Client: The site mixes exposed hydrophobic side chains with acidic loops and a few arginines. How does a binder cover the greasy parts while accommodating the charges? The target is a DUF306 domain-containing protein from unclassified Armatimonadota, and the design is an 81-residue minibinder.

Target sequence: MAPMPWMLSLAALLAAGLLGGCTRSQPFIGKWQGERTDILKGDESPTANTLRIVEVEIKRDGTFVYTSAGFPATGTFRPGNGGLLLDVKEVMGRSIESMGSSAVSQFRPLEVRRVDDTTIEIRDPGGVDRSWIQLKKVAEPATSP

Starting binder: QLTALEEFRRDLEKAMAEISEAGKSGKDSPEEIAEKYKKAAAKIIKKYFEKLLDDEDDKKEDLIELYFLVRGHFFPLLFNQ

Co-folded model of the target and the binder:
Amino acid sequence: MAPMPWMLSLAALLAAGLLGGCTRSQPFIGKWQGERTDILKGDESPTANTLRIVEVEIKRDGTFVYTSAGFPATGTFRPGNGGLLLDVKEVMGRSIESMGSSAVSQFRPLEVRRVDDTTIEIRDPGGVDRSWIQLKKVAEPATSP
Amino acid sequence: QLTALEEFRRDLEKAMAEISEAGKSGKDSPEEIAEKYKKAAAKIIKKYFEKLLDDEDDKKEDLIELYFLVRGHFFPLLFNQ
């Protein structure tokens, strides 16, 4: 039996998806951490330190966890604007859609861009602080002596 | 009589109103007003966050509301053109 034409199309789509997904998202995979240095300057309390922290984990399964000031938001990511767009689906484990139309209207995709092998930047265009925040890759195992 | 969340919301509204009014008098640019508000809001957020940590009750709904207030659901003057 000759293969059906749609089987050839499916195989091509799977191959393109694997190559495109691995190539375009691979520099972003991992855990990244940084701080908002322009708030609570001079305050070294544990609360102030927590409020300045910004983290994102970008996973191979196409999902992310973004934590700002201790508030985790999760969702999925896609390529866009020469980097990644992060579509928030849940905040603190609760679906954004379940929070009503006013809450939904406040979300924009988070924007991620690559700076170099150890540095990305993230921006929340729907937030009060819409600046680019520099994040460093969470340390990998120590280098060989 | 106000809940902690209602008091927090009023503190943010008051800060925005005061900074906007002073900015009109001082000829602050929109960027200068936004920067002053970000700094004042951070102090108010810290105060409310510390209150939540001292309260041992279930805080999930309060934390979700705080998230929206922080992200700007509360600040129509800055986001809602």
């Amino acid at each position: 039996m000759a293969p059906m034409p749609w089987m050839l199309s499916l195989a091509a789509l799977l191959a393109a998806g694997l190559l495109g997904g691995c190539t375009r998202s691979q520099p972003f995979i991992g855990k990244w951490q940084g701080e908002r240095t322009d708030i609570l300057k001079g305050d070294e309390s544990p609360t102030a330190n927590t409020l300045r922290i910004v983290e994102v984990e970008i996973k191979r399964d196409g999902t992310f966890v973004y934590t700002s000031a201790g508030f985790p938001a999760t969702g999925t990511f896609r390529p866009g604007n020469g980097g990644l767009l992060l579509d928030v689906k849940e905040v603190m484990g609760r679906s954004i859609e379940s929070m009503g139309s006013s809450a939904v209207s406040q979300f924009r995709p988070l924007e991620v861009r690559r700076v170099d092998d150890t540095t990305i930047e993230i921006r929340d265009p729907g937030g009060v602080d819409r600046s680019w925040i520099q994040l460093k890759k969470v340390a990998e195992p120590a280098t060989s002596p | 009589q106000l809940t902690a969340l209602e008091e927090f919301r009023r503190d943010l509204e008051k800060a925005m109103a005061e900074i906007s009014e002073a900015g009109k008098s001082g000829k602050d640019s929109p960027e200068e007003i936004a920067e002053k508000y970000k700094k004042a809001a951070a102090k108010i957020i810290k105060k409310y966050f510390e209150k939540l940590l001292d309260d041992e009750d279930d805080k999930k709904e309060d934390l979700i509301e705080l998230y929206f207030l922080v992200r700007g659901h509360f600040f129509p003057l800055l986001f809602n053109q």

Consultant: Each variant makes replacements in the working design, the best binder so far, and is compared with it. All structures and binding effects here are computed, not measured.

Client: What does K46→H/Y67→L do, in the binder's second and third helices?

Consultant: Predicted binding is weaker. K46 originally pairs with target D43 and lies against target L40, T47 and L51, while Y67 covers target F71, V91 and F107. The variant has no reliable pose, but losing a charge and an aromatic ring could both matter.

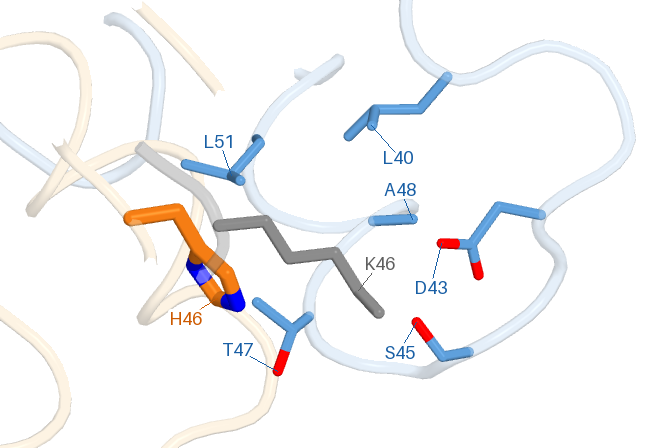
K46→H, overlaid on the earlier pose near target D43 and L51, with the old side chain gray, the new orange and target residues blue. Here and below, any dashes link polar atoms that lie close in one sampled model; only those that persist from model to model count as bonds in the text.

Client: And K46→A/F79→W?

Consultant: It underperforms in silico, again without a dependable pose. Alanine cannot reach as lysine does, and tryptophan enlarges a loop residue that rests on target R130. Either could be responsible.

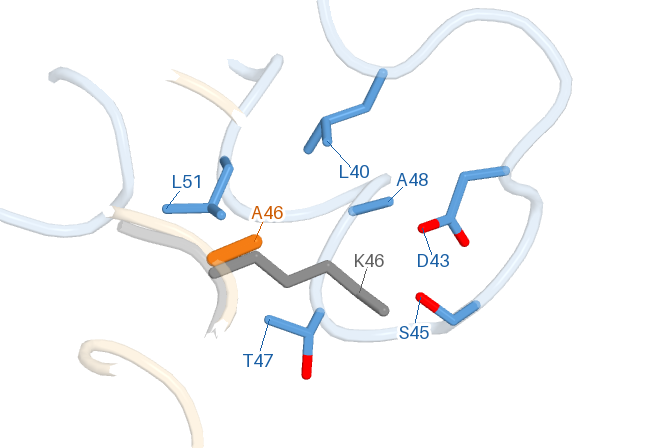
K46→A, overlaid on the earlier pose near target L40, D43 and L51.

Client: What about K38→E/E61→P?

Consultant: The pair is predicted to impair binding, and its pose is uncertain. Binder K38 forms salt bridges with target D38 and D129, which glutamate would probably repel. Proline gives up E61's bridge to target R94 and may disturb the third helix.

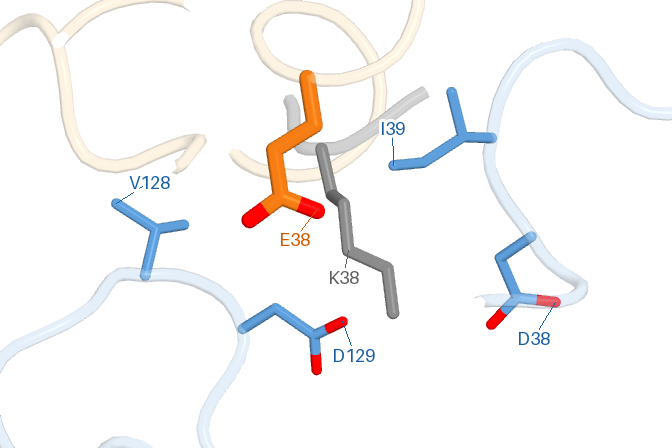
K38→E beside target D38, I39 and D129.

Client: How does K39→Q/L78→H fare?

Consultant: Predicted binding is stronger, and this becomes the working design. Binder K39 only grazes target D38, whereas glutamine hydrogen-bonds to its backbone. The loop histidine gives up leucine's faint touch on target R130. The new bond is a plausible cause, though it is not tested alone.

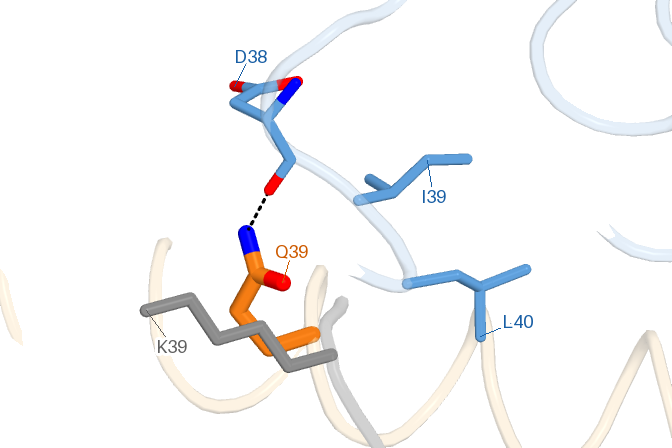
K39→Q beside target D38, I39 and L40.

Client: Then K46→H/L66→F?

Consultant: This underperforms in silico. Histidine hydrogen-bonds to target D43 and S45 but loses the salt bridge, which those bonds may not repay. In the third helix, phenylalanine meets target F71 as leucine does.

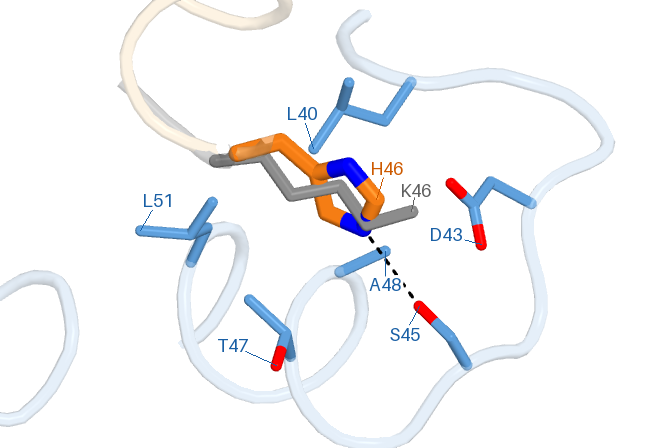
K46→H among target D43, S45, T47 and L51.

Client: What happens with L66→N/R71→L, both in the third helix?

Consultant: Predicted binding is weaker, and the binder shifts. Polar asparagine lets go of target F71. Leucine 71 meets that ring instead, abandoning arginine's contacts with target F107, G126 and D124. Binder L63 also loses target F71 and M92, so the hydrophobic cover seems to loosen.

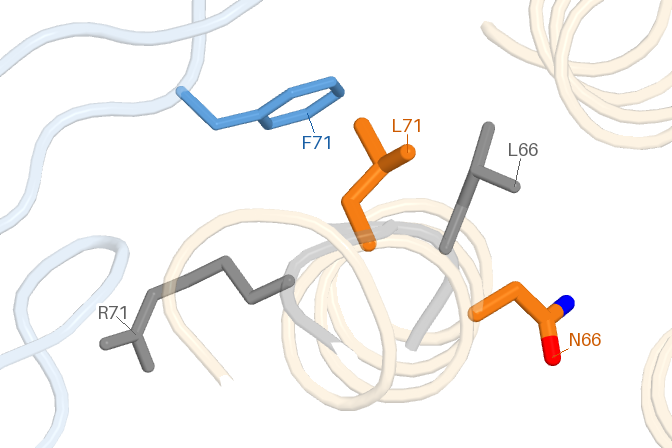
R71→L/L66→N near target F71, with the old binder overlaid on the new pose.

Client: And K60→E/L63→W/F75→A?

Consultant: It outperforms in silico, and all three are carried forward. Early in the third helix, glutamate forms a salt bridge with target R94, which lysine only brushes. Tryptophan offers target F71 and M92 a broader surface than leucine. Alanine surrenders most loop contact with target S102 and A103, while binder F79 and N80 gain target M99 and S98, respectively. The credit cannot be divided.

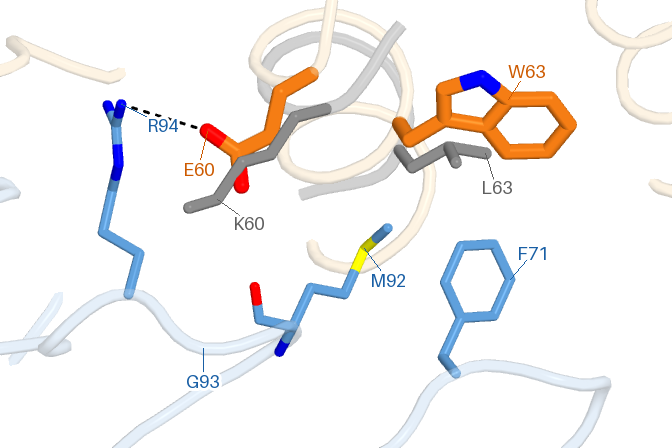
L63→W/K60→E beside target F71, M92 and R94.

Client: What of K46→H/F49→A/W63→V?

Consultant: Predicted binding is much weaker, with no trustworthy pose. Binder F49, in the second helix, spans target T47, L51 and F71, and W63 also covers that phenylalanine. Shrinking both probably leaves the patch exposed, besides the loss of lysine's charge.

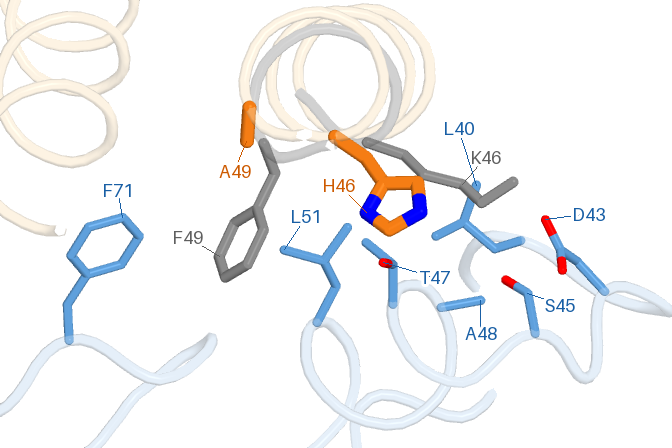
K46→H/F49→A, overlaid on the earlier pose near target D43, L51 and F71.

Client: How about F49→K/L66→F/R71→F?

Consultant: They are predicted to impair binding severely, and no pose is reliable. Lysine would put a charge against target L51 and F71, a likely penalty. Position 66 stays hydrophobic, while position 71 can no longer pair with target D124.

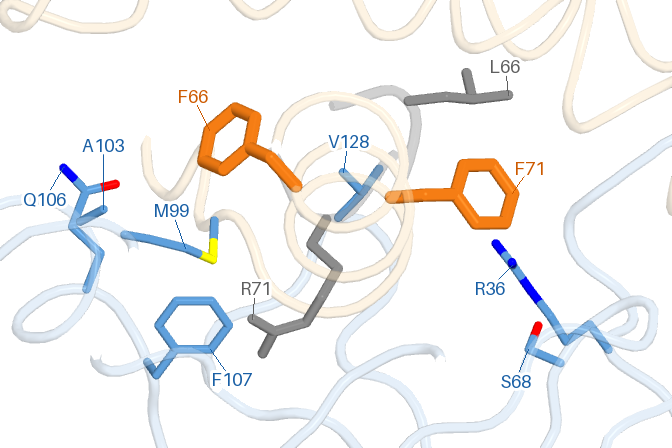
R71→F/L66→F with target residues including Q106, F107 and V128.

Client: And V70→T/R71→Q?

Consultant: Predicted binding is about the same, so the working design stays. Threonine loses valine's marginal contact with target V128. Glutamine only skims target D124 and its surroundings, suggesting that arginine's salt bridge is dispensable here.

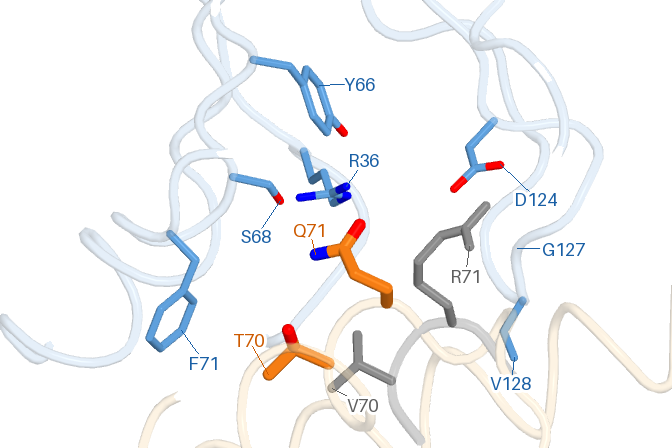
R71→Q/V70→T near target S68, D124 and V128.

Client: What does K46→M/R71→H/N80→S give?

Consultant: It underperforms badly in silico. Methionine keeps lysine's packing but cannot form its salt bridge with target D43. Histidine hydrogen-bonds to target D124 but leaves F107, and serine drops the binder tail's bond to the target S98 backbone. Binder E61 also loses target R94, so several losses may add up.

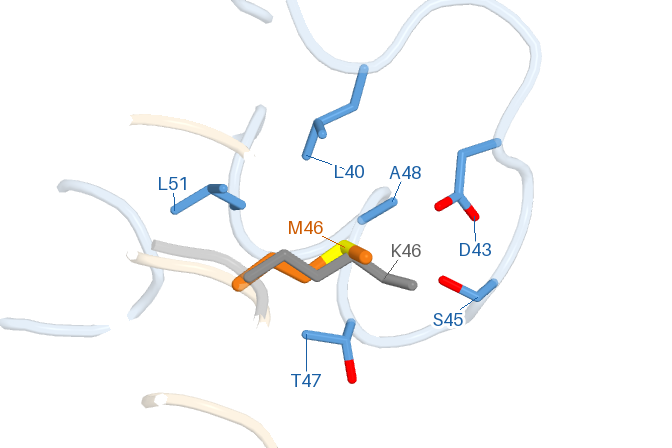
K46→M among target L40, D43, T47 and L51.

Client: And K46→H/F49→I?

Consultant: Predicted binding is far weaker. Histidine again trades the salt bridge to target D43 for a hydrogen bond. Isoleucine keeps target T47 and L51 but misses F71, suggesting that position 49 needs reach as well as hydrophobicity.

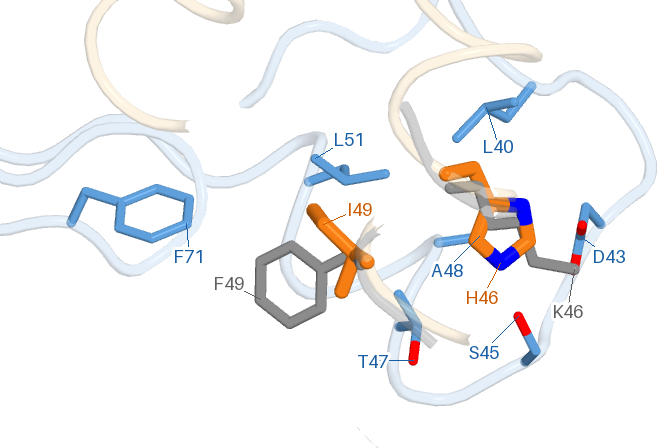
K46→H/F49→I beside target D43, L51 and F71.

Client: What about K46→H/Y67→H/F68→L?

Consultant: This is predicted to impair binding greatly, leaving no credible pose. Binder Y67 and F68 together cover target F71, V91, M99, A103 and F107. Smaller side chains, one of them polar, probably cover them poorly, though the missing lysine confounds that reading.

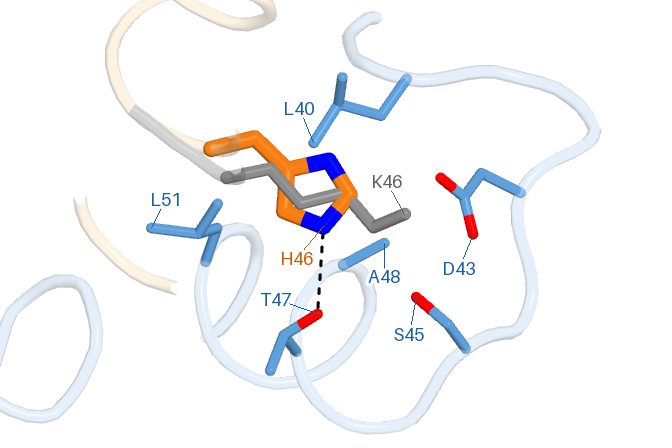
K46→H beside target L40, D43 and T47.

Client: How does E56→P/L66→F do?

Consultant: It outperforms in silico by a wide margin and becomes the working design. Position 56 makes no lasting target contact either way, but proline may stiffen the loop before the third helix. Phenylalanine, like leucine, lies on target F71. Binder Y67 takes over target M92 from W63, and binder R71 gains hydrogen bonds to the target backbone at Q106 and G126. Since L66→F also appears in losing variants, its effect may depend on its companions, or proline may supply the gain.

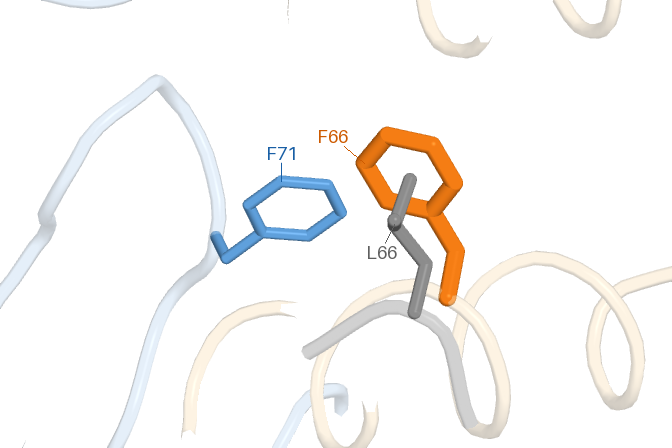
L66→F beside target F71.

Client: And K38→D/K46→L/E50→Y, all in the second helix?

Consultant: Predicted binding is much weaker, and the pose is unresolved. Both lysines lose the charge that pairs with target aspartates, and position 38 now probably repels them. Tyrosine also displaces the glutamate that hydrogen-bonds to target T47.

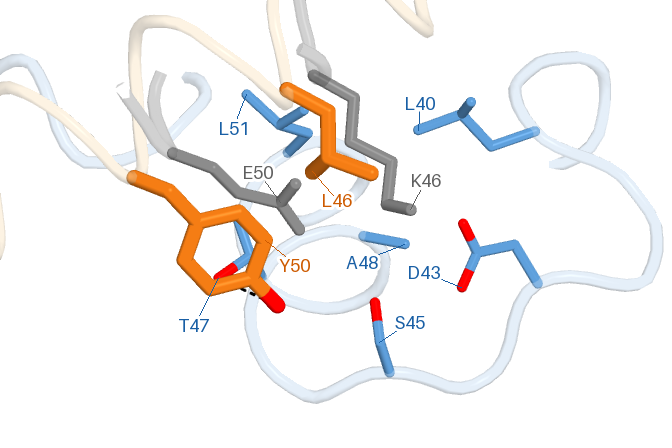
K46→L/E50→Y near target D43, T47 and L51.

Client: What happens with E50→D/F68→V/F74→A?

Consultant: It underperforms heavily in silico, and the binder moves. The shorter aspartate loses target T47, and valine leaves target M99, A103 and F107. Loop residue F74 has no stable target contact to lose, and both alanine and valine merely graze target V128. Losing two anchors may explain the shift.

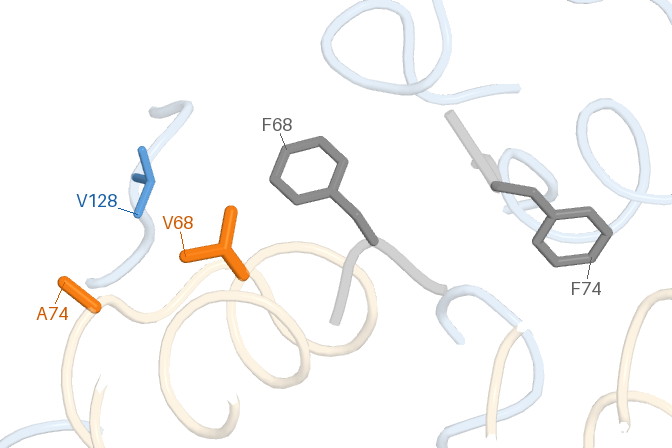
F68→V/F74→A near target V128, with the old binder overlaid on the new pose.

Client: And E61→D/F68→V?

Consultant: The pair is predicted to impair binding. Aspartate preserves the salt bridge with target R94, whereas valine retains only a trace of phenylalanine's packing, at target M99. That makes position 68 the likelier cause. Binder R71 also loses its bonds to the target backbone.

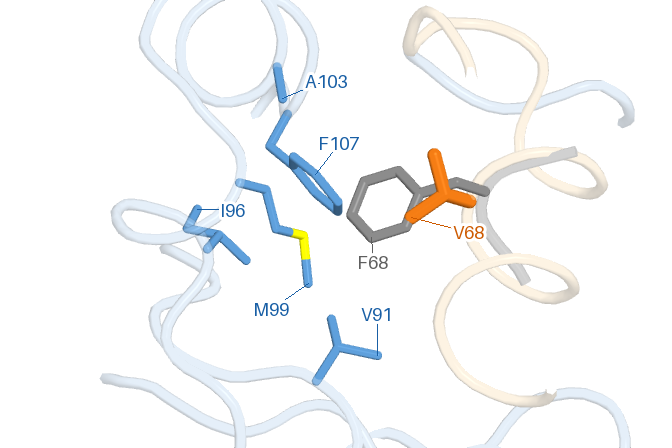
F68→V near target M99, A103 and F107.

Client: What of E61→R/Y67→F/L77→R?

Consultant: Predicted binding is far weaker. Arginine 61 loses the bridge to target R94 and brings a like charge near it. Phenylalanine keeps tyrosine's contacts except target M92, and arginine 77 loses a slight loop contact with target A103. Charge reversal is a reasonable suspect, though binder H73 also loses its bond to target Q106.

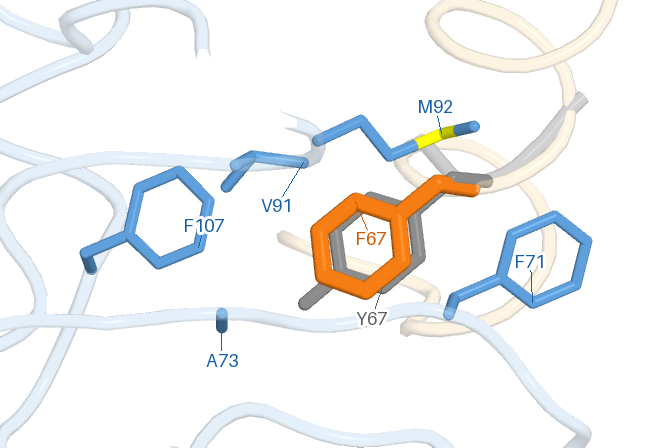
Y67→F among target F71, V91, M92 and F107.

Client: And E35→K/I45→L, in the second helix?

Consultant: It underperforms in silico. Lysine removes a like charge near target D38 but finds no partner, and leucine rests on target L51 as isoleucine does. Binder K46 loses target L40, but the contacts do not clearly explain the result.

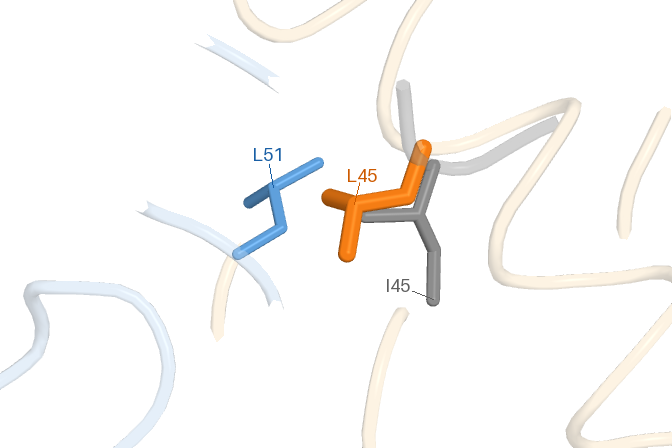
I45→L beside target L51.

Client: Which design is best overall?

Consultant: The one combining K39→Q/L78→H, K60→E/L63→W/F75→A and E56→P/L66→F. Its predicted binding is much stronger than the starting design's, and its interface is modelled with confidence.

Final binder: QLTALEEFRRDLEKAMAEISEAGKSGKDSPEEIAEKYKQAAAKIIKKYFEKLLDDPDDKEEDWIEFYFLVRGHFAPLHFNQ

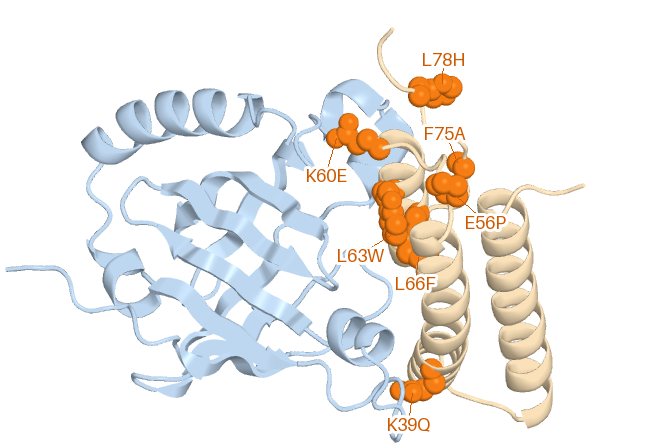
The final complex, with the target pale blue, the binder pale orange and side chains that differ from the start as orange spheres.

Client: So what does this target want from a binder?

Consultant: The predictions favor large aromatic side chains at binder positions 49, 63, 66, 67 and 68, covering the target's hydrophobic surface from L51 through F71 to M99 and F107. Around that patch, they favor lysines at binder 38 and 46 for target D38, D129 and D43, and acidic residues at 60 and 61 for target R94. Binder Q39, E50 and R71 add hydrogen bonds, although glutamine is tolerated at 71 in one variant, and proline at 56 may help shape the binder.

Because replacements always come in groups, each preference is an inference. Still, the predictions argue against shrinking the aromatics, putting polar groups on the hydrophobic patch, reversing the paired charges, or replacing K46, since every variant that does so underperforms in silico.